# Mutating a minibinder against a pyridoxamine 5'-phosphate oxidase domain protein

The target is a pyridoxamine 5'-phosphate oxidase N-terminal domain-containing protein from Candidatus Uhrbacteria bacterium CG_4_9_14_3_um_filter_41_35.

Target sequence: MKKVTKKQVREFLKSHYIMQIATVSRKKIPRVSVLLYAIDNDFNFYCATHSDSLKAKNMAVNKNVSLVVWENNNLSVQVDGKVEPIKDQKERLKIVDRLARAATADKDFWPPVLRISGDEYAVYKIVPSTIFALEIKSHSIRETVSPFTQIK

Starting binder, 67 residues: MKFDFSKANFTVIEAKNPKGRRLLIIVEKDGDFYRASVKTDEGSEEKDFSTKEELEEYVDELMEELQ

Folding the sequences together gives this model.
């Protein structure tokens, strides 16, 4: 049985741009949504959303998030981490630019016209605390043995 | 199209016409100059302007060409 490697996970995450992310409200109610992401070499995730969104409001009151990036016949990578807001304007522009360019690969993120000023973005770094990966097609999940490999 | 850089130094514009042609424009103020970074389905380009009005006119031309 081939073990999923850190290099394999890094290449997978760098070749993808969409995650499902869970945030938690003040009342401890989870909310899941789809966001674009970018990743650095240290497995930090970067994302942006409108500052008035429910996701942004949740992350302002609870920094704990969980996310997954997956592709059928490939990997499922689950990450728990904490969000940090990004305040530097040049860094914020770099991240938004990278995310917007990634969106060109997905028609579902292209409205007829969308105009967003830089101050209307909530831009975040997600620092991972744990990373687990599973190769989806390689075997059945057994009741007593986890198929996940811990990467961090 | 008018831009206000008093609260933030950039604005993102994403647009798609009814035929599905796509346009991404990121405008920014960097010190004393203005920049438009443009991506279409055909490629990317970047252009600098000395005034906000020149930048605004350029963006208007891009949006008109998208139609």
């Amino acid at each position: 049985m081939k073990k999923v490697t850190k290099k394999q996970v890094r290449e997978f995450l760098k070749s993808h741009y969409i995650m499902q992310i869970a945030t938690v409200s003040r009342k401890k109610i989870p909310r899941v949504s789809v966001l674009l992401y970018a990743i650095d070499n240290d497995f930090n995730f970067y994302c942006a959303t409108h500052s008035d969104s429910l996701k942004a409001k949740n992350m302002a009151v609870n920094k704990n998030v969980s996310l997954v990036v997956w592709e059928n016949n490939n990997l499922s990578v689950q990450v728990d981490g904490k969000v940090e807001p990004i305040k530097d304007q040049k860094e914020r522009l770099k991240i938004v630019d990278r995310l917007a360019r990634a969106a060109t690969a997905d028609k579902d993120f292209w409205p007829p016209v969308l105009r967003i000023s830089g101050d209307e973005y909530a831009v975040y770094k997600i620092v991972p605390s744990t990373i687990f990966a599973l190769e989806i097609k390689s075997h059945s999940i057994r009741e007593t043995v986890s198929p996940f490999t811990q990467i961090k | 199209m008018k831009f206000d850089f008093s609260k933030a130094n950039f604005t993102v514009i994403e647009a798609k016409n009814p035929k599905g042609r796509r346009l991404l424009i990121i405008v920014e103020k960097d010190g004393d100059f203005y920049r438009a970074s443009v991506k279409t389905d055909e490629g990317s380009e970047e252009k600098d302007f000395s005034t906000k009005e020149e930048l605004e006119e350029y963006v208007d031309e891009l949006m008109e060409e998208l139609q």

All structures and binding outcomes described here are computed, and none has been checked by experiment.

## N9Y, V12Y and D30N

The first variant puts tyrosines at binder N9, in a loop, and V12, in the first strand, and removes the charge of D30 in the second strand. The starting design cannot be placed reliably on the target, so these residues have no known partners.

The calculation disfavors the variant. Its placement is also uncertain despite the added aromatic surface, and the starting sequence remains the working design.

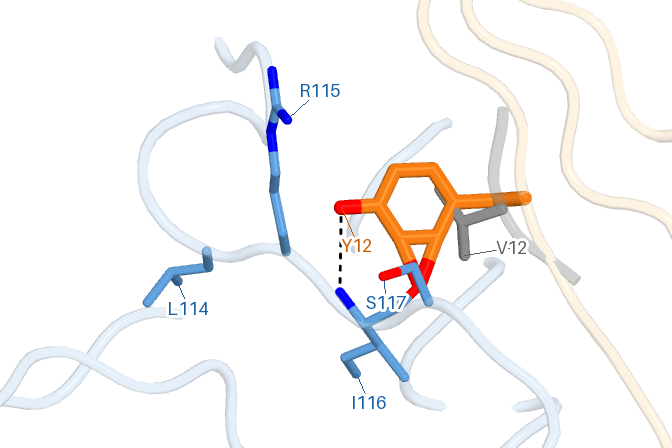
V12Y near target L114 to S117, with the old binder laid onto the new pose, the old side chain gray, the new one orange and target residues blue. Dashes in these pictures mark polar contacts in a single prediction; only those that persist from model to model count as bonds in the text.

## F3E, T11S and V12Y

Here V12Y accompanies an acid in place of the binder's loop residue F3 and a smaller side chain at first-strand T11. None of the original residues has an assignable contact.

Computed binding goes down, and the mutations are dropped. Both variants with V12Y have fared poorly, but neither isolates it or gives a dependable complex to inspect.

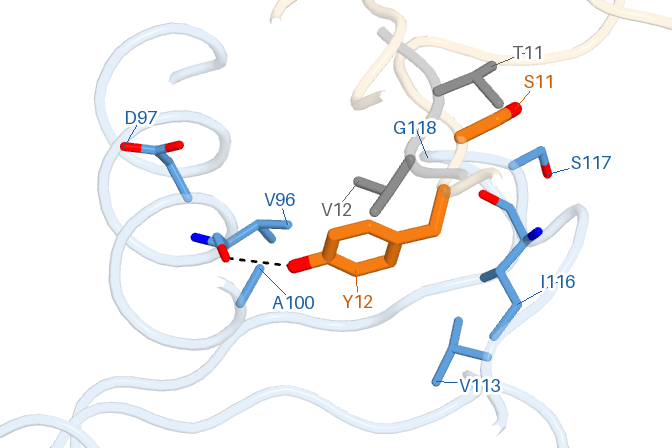
V12Y and T11S, with target residues including V96, A100 and I116.

## M1Q, A8T and I13W

Binder loop residues M1 and A8 become polar, while I13 in the first strand becomes tryptophan. Their original partners are unknown.

This combination comes out behind in the prediction and is discarded. No clear binding mode emerges to explain why.

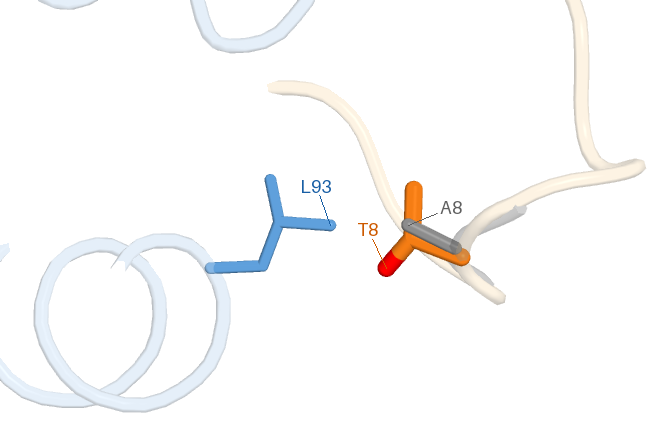
A8T and target L93, with the old binder laid onto the new pose.

## F10L, L23F and S44G

These mutations remove a ring from the binder's first strand, add one to the second and delete a side chain in the fourth, all at positions without established contacts.

The set is predicted to be damaging and is not kept. Glycine generally destabilizes strands, but with docking still unresolved, that is only one possible cause.

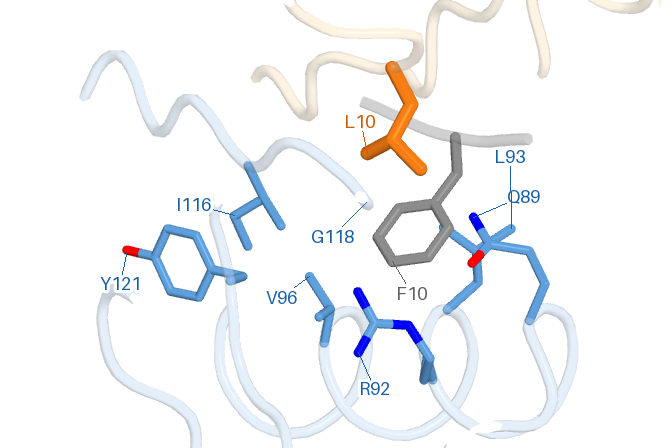
F10L, with target residues including L93, V96 and Y121.

## F10H, L23E and M63E

Three hydrophobic binder residues become polar or charged: F10 and L23 in the first two strands and M63 in the helix. None has a defined partner on the target.

The calculation again prefers the starting design, which stays. The variant has no trustworthy pose, and the lost hydrophobic groups may matter for the binder's own fold.

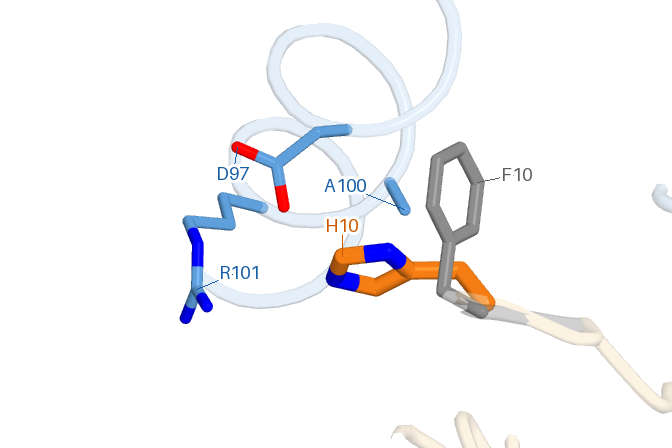
F10H near target D97, A100 and R101, with the old binder laid onto the new pose.

## F3T, E14Q and L24M

The binder loses its loop aromatic F3 and the charge of first-strand E14, while second-strand L24 becomes the more flexible methionine. Their contacts are likewise undetermined.

The changes are predicted to be tolerated, leaving computed binding about level. They bring no settled pose and are not adopted.

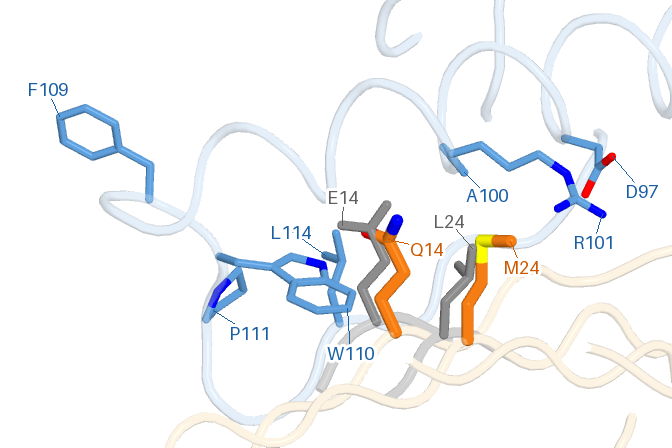
E14Q and L24M, with target residues including F109, W110, P111 and L114.

## T11E, E14F and S37Y

In the binder's first strand, T11 gains a negative charge and E14 trades one for a phenyl ring. In the third, S37 grows into tyrosine. None of the three has an identifiable contact beforehand.

The variant is strongly favored by the calculation and becomes the working design, now with a well-defined pose. E11 forms a salt bridge with target R115 and lies against S117. F14 meets target A100, W110 and L114, and its backbone hydrogen-bonds to that of L114. Y37 rests against target R101 and hydrogen-bonds to it.

A hydrophobic patch plausibly suits phenylalanine better than glutamate or glutamine, while the polar pairings may fix the orientation. The gain belongs to the three mutations together.

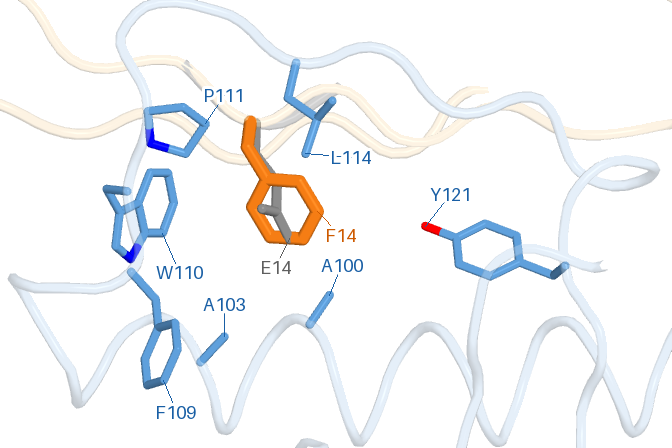
E14F, with target residues including A100, W110, P111 and L114.

## E28R and D41Q

Binder E28, in the second strand, touches target L93 and now has its charge reversed. D41, a loop residue with no lasting target contact, becomes neutral glutamine.

Computed binding goes up sharply, and both mutations join the working design. R28 keeps the L93 contact and adds a salt bridge to target D97, whereas Q41 only grazes target W110. Placing a positive charge near D97 is the likeliest benefit, though it is not tested alone.

The binder also shifts. F14 leaves target A100 and the L114 side chain and gains P111, binder L24 reaches target F109 and P111, and binder F10 loses target L93.

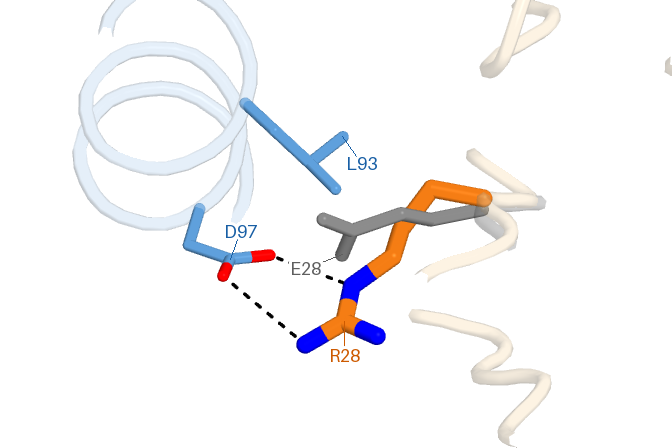
E28R with target L93 and D97, the old binder laid onto the new pose.

## S44T and K47V

Both mutations place β-branched residues in the binder's fourth strand. S44 lies against target T104, while K47 has no persistent partner.

The pair is disfavored by the calculation and left out. T44 still touches T104 and V47 makes no steady contact, so the contacts do not account for the decline.

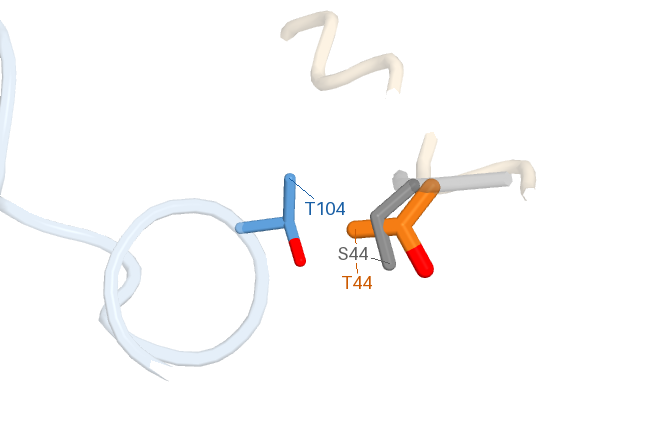
S44T beside target T104.

## E11T, R28A and K39F

This variant removes three charges from the binder's strands. E11 pairs with target R115, and R28 with target D97. K39, in the third strand, hydrogen-bonds to the target backbone at A103, D106 and F109 and lies along T104 and W110.

The prediction puts the variant far behind, and the working design stands. A reliable pose is no longer found. Threonine and alanine cannot form the salt bridges, and phenylalanine cannot donate lysine's hydrogen bonds. These interactions probably position the binder, although their separate shares are unknown.

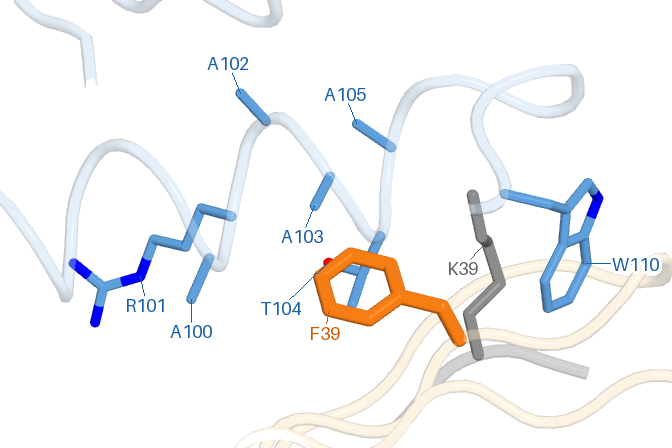
K39F near target A103, T104 and W110, with the variant laid onto the earlier design's pose.

## A8P, V12F and R22K

Binder A8 sits in a loop against target G118 and D119. First-strand V12 shares a backbone hydrogen bond with target I116 and touches Y121, and second-strand R22 rests on target W110.

Together the mutations are predicted to be severely damaging, and the variant is rejected. All three positions keep their partners, and P8 adds target S117. Elsewhere, binder N9 gains target L93, while E11 loses its packing against target R115. Proline's rigidity or phenylalanine's bulk may disturb the strand pairing, but the contact changes are too modest to establish this.

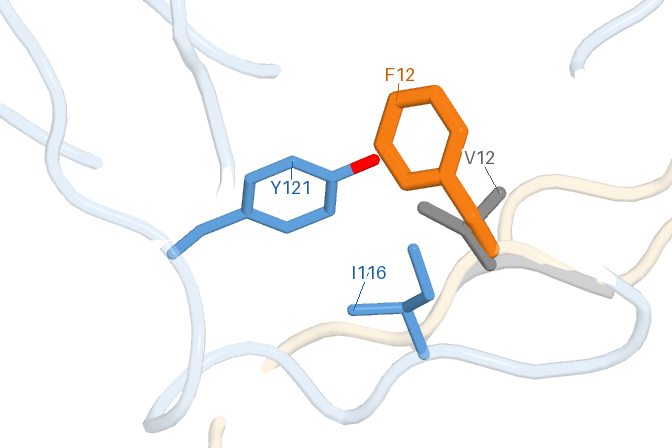
V12F with target I116 and Y121.

## I13F, K16E and R22K

In the binder's first strand, I13 only brushes target L114 and R115, and K16 has no steady partner. R22, against target W110, again becomes lysine.

This variant comes out ahead in the prediction, and all three mutations are carried forward. F13 packs against R115, E16 has no lasting contact, and K22 stays on W110. An aromatic face suits arginine's flat, charged end, making F13 a plausible contributor, though its companions may also help. R22K is evidently compatible with a predicted gain.

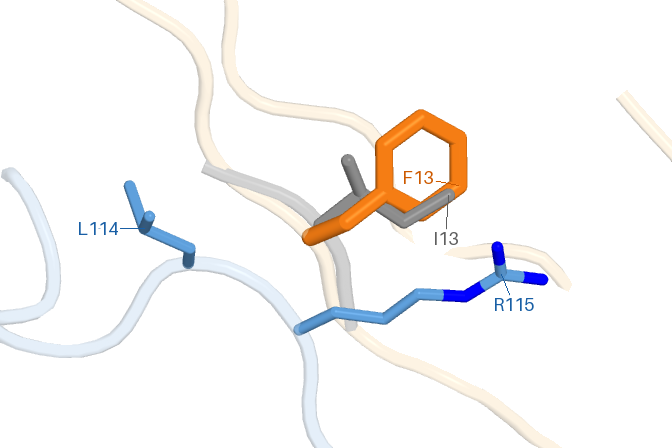
I13F with target L114 and R115.

## A8P and K47V

Proline again replaces the binder's loop residue A8, which touches target G118 and D119. Valine replaces fourth-strand K47, which has no regular contact.

Computed binding falls steeply, so neither is retained. The contacts are unchanged and offer no explanation. K47V accompanied a smaller loss earlier, which points tentatively to proline restricting the loop.

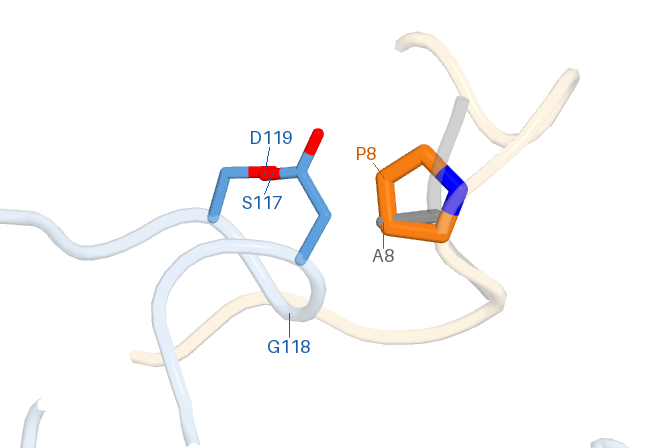
A8P with target S117, G118 and D119.

## V12F, S44T and E57K

Binder V12 contacts target I116 and Y121, and S44 contacts target T104. The third mutation reverses the charge of E57, a helix residue with no steady target contact.

The calculation strongly disfavors the combination, and it is set aside. F12 keeps the backbone bond to I116 but loses Y121, while T44 stays on T104 and K57 finds no partner. The ring may fit poorly where valine sits, although the other mutations could share the cost.

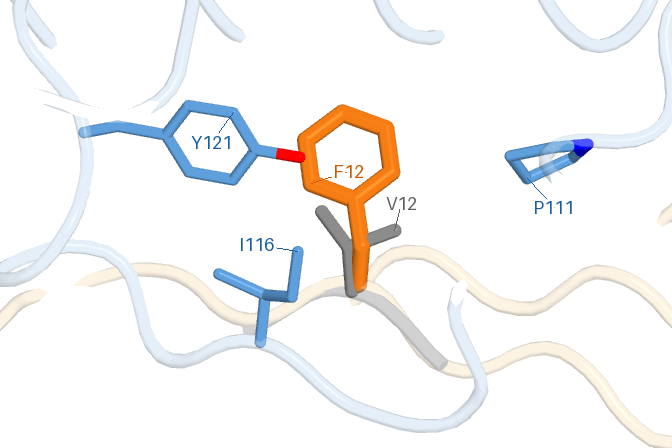
V12F with target P111, I116 and Y121.

## E11I, F13T and Y37T

Binder E11 and F13 both engage target R115 from the first strand, with E11 also touching S117. Third-strand Y37 by now hydrogen-bonds to target D97 and covers D97, A100 and R101.

A large drop in computed binding follows, and the working design is unchanged. I11 touches R115 without a salt bridge, T13 hardly reaches it, and T37 retains only A100. New contacts from binder F3 to target R115, and from binder N9 to target Q89 and L93, do not compensate. Losing charge pairing and aromatic coverage together probably explains the result.

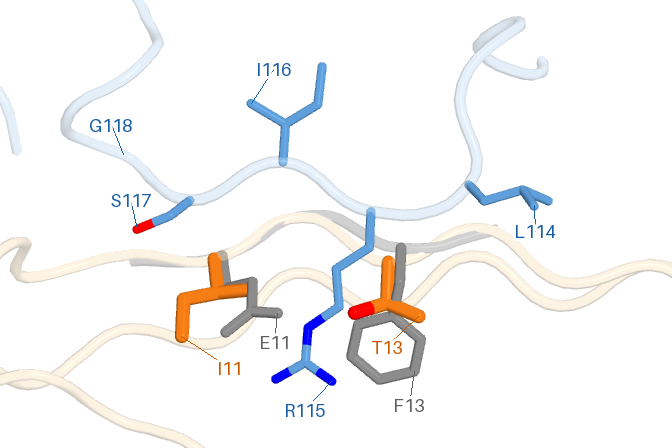
E11I and F13T, with target residues including L114, R115 and S117.

## A8P and V12F

These mutations now appear without a third. Binder A8 starts against target G118 and D119, and V12 against target I116 and Y121.

The pair comes out far behind in the prediction and is not taken up. Both positions keep their contacts, and F12 adds target P111. Binder N9 also gains target L93, and R28 packs against target D97. Extra contacts thus need not improve computed binding. Strain is a possible cause: each mutation has accompanied a large loss without the other, although neither has been tried alone.

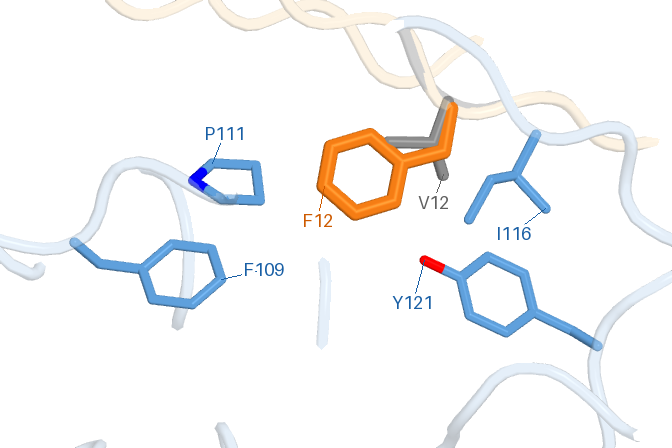
V12F with target F109, P111, I116 and Y121.

## A8G, E11I and F13I

Binder A8 loses its methyl group beside target G118 and D119. In the first strand, isoleucines replace E11, which touches target S117 and pairs with R115, and F13, which lies on R115.

The variant is predicted to be damaging and is not kept. All three new residues merely skim the target, and the salt bridge disappears, though binder K7 gains target D119. A looser hold on R115 is a likely cause. The loss is smaller than with E11I, F13T and Y37T, which is consistent with Y37 being useful but does not prove it.

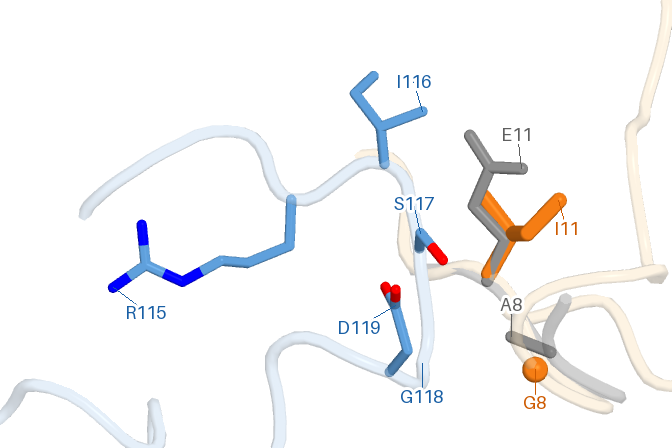
E11I and A8G along target R115 to D119.

## What the predictions favor at this target

The best design carries T11E, I13F, E14F, K16E, R22K, E28R, S37Y and D41Q. It has a confidently modeled interface and is far ahead of the start in computed binding.

Its sequence is: MKFDFSKANFEVFFAENPKGRKLLIIVRKDGDFYRAYVKTQEGSEEKDFSTKEELEEYVDELMEELQ

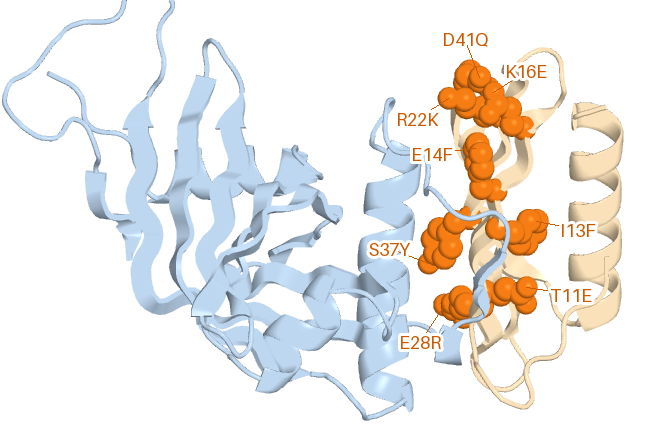
The whole final complex, with the target pale blue, the binder pale orange and side chains that differ from the start as orange spheres.

The predictions favor a binder strand that pairs with the target backbone, here through F10 to target G118, V12 to I116 and F14 to L114. Along that strand, they favor an acid at binder position 11 and phenylalanine at 13, both facing target R115. Hydrophobic F14 and L24 cover the target's W110 and P111, while F10 and V12 meet its Y121.

Against the target helix, the preferred design has a positive side chain at binder position 28 for D97, and tyrosine at 37 to combine a hydrogen bond with broad packing. Binder E46 pairs with target R101, although binder R35 puts a like charge nearby. Lysine at binder position 39 supplies hydrogen bonds to the target backbone at A103, D106 and F109.

The calculations argue against removing these salt bridges and hydrogen bonds or shrinking the aromatics at binder positions 13 and 37. They also favor keeping alanine at 8 and valine at 12 over proline and a bulky ring. Because every variant changes several residues, these preferences are firmer for the combinations than for any single position.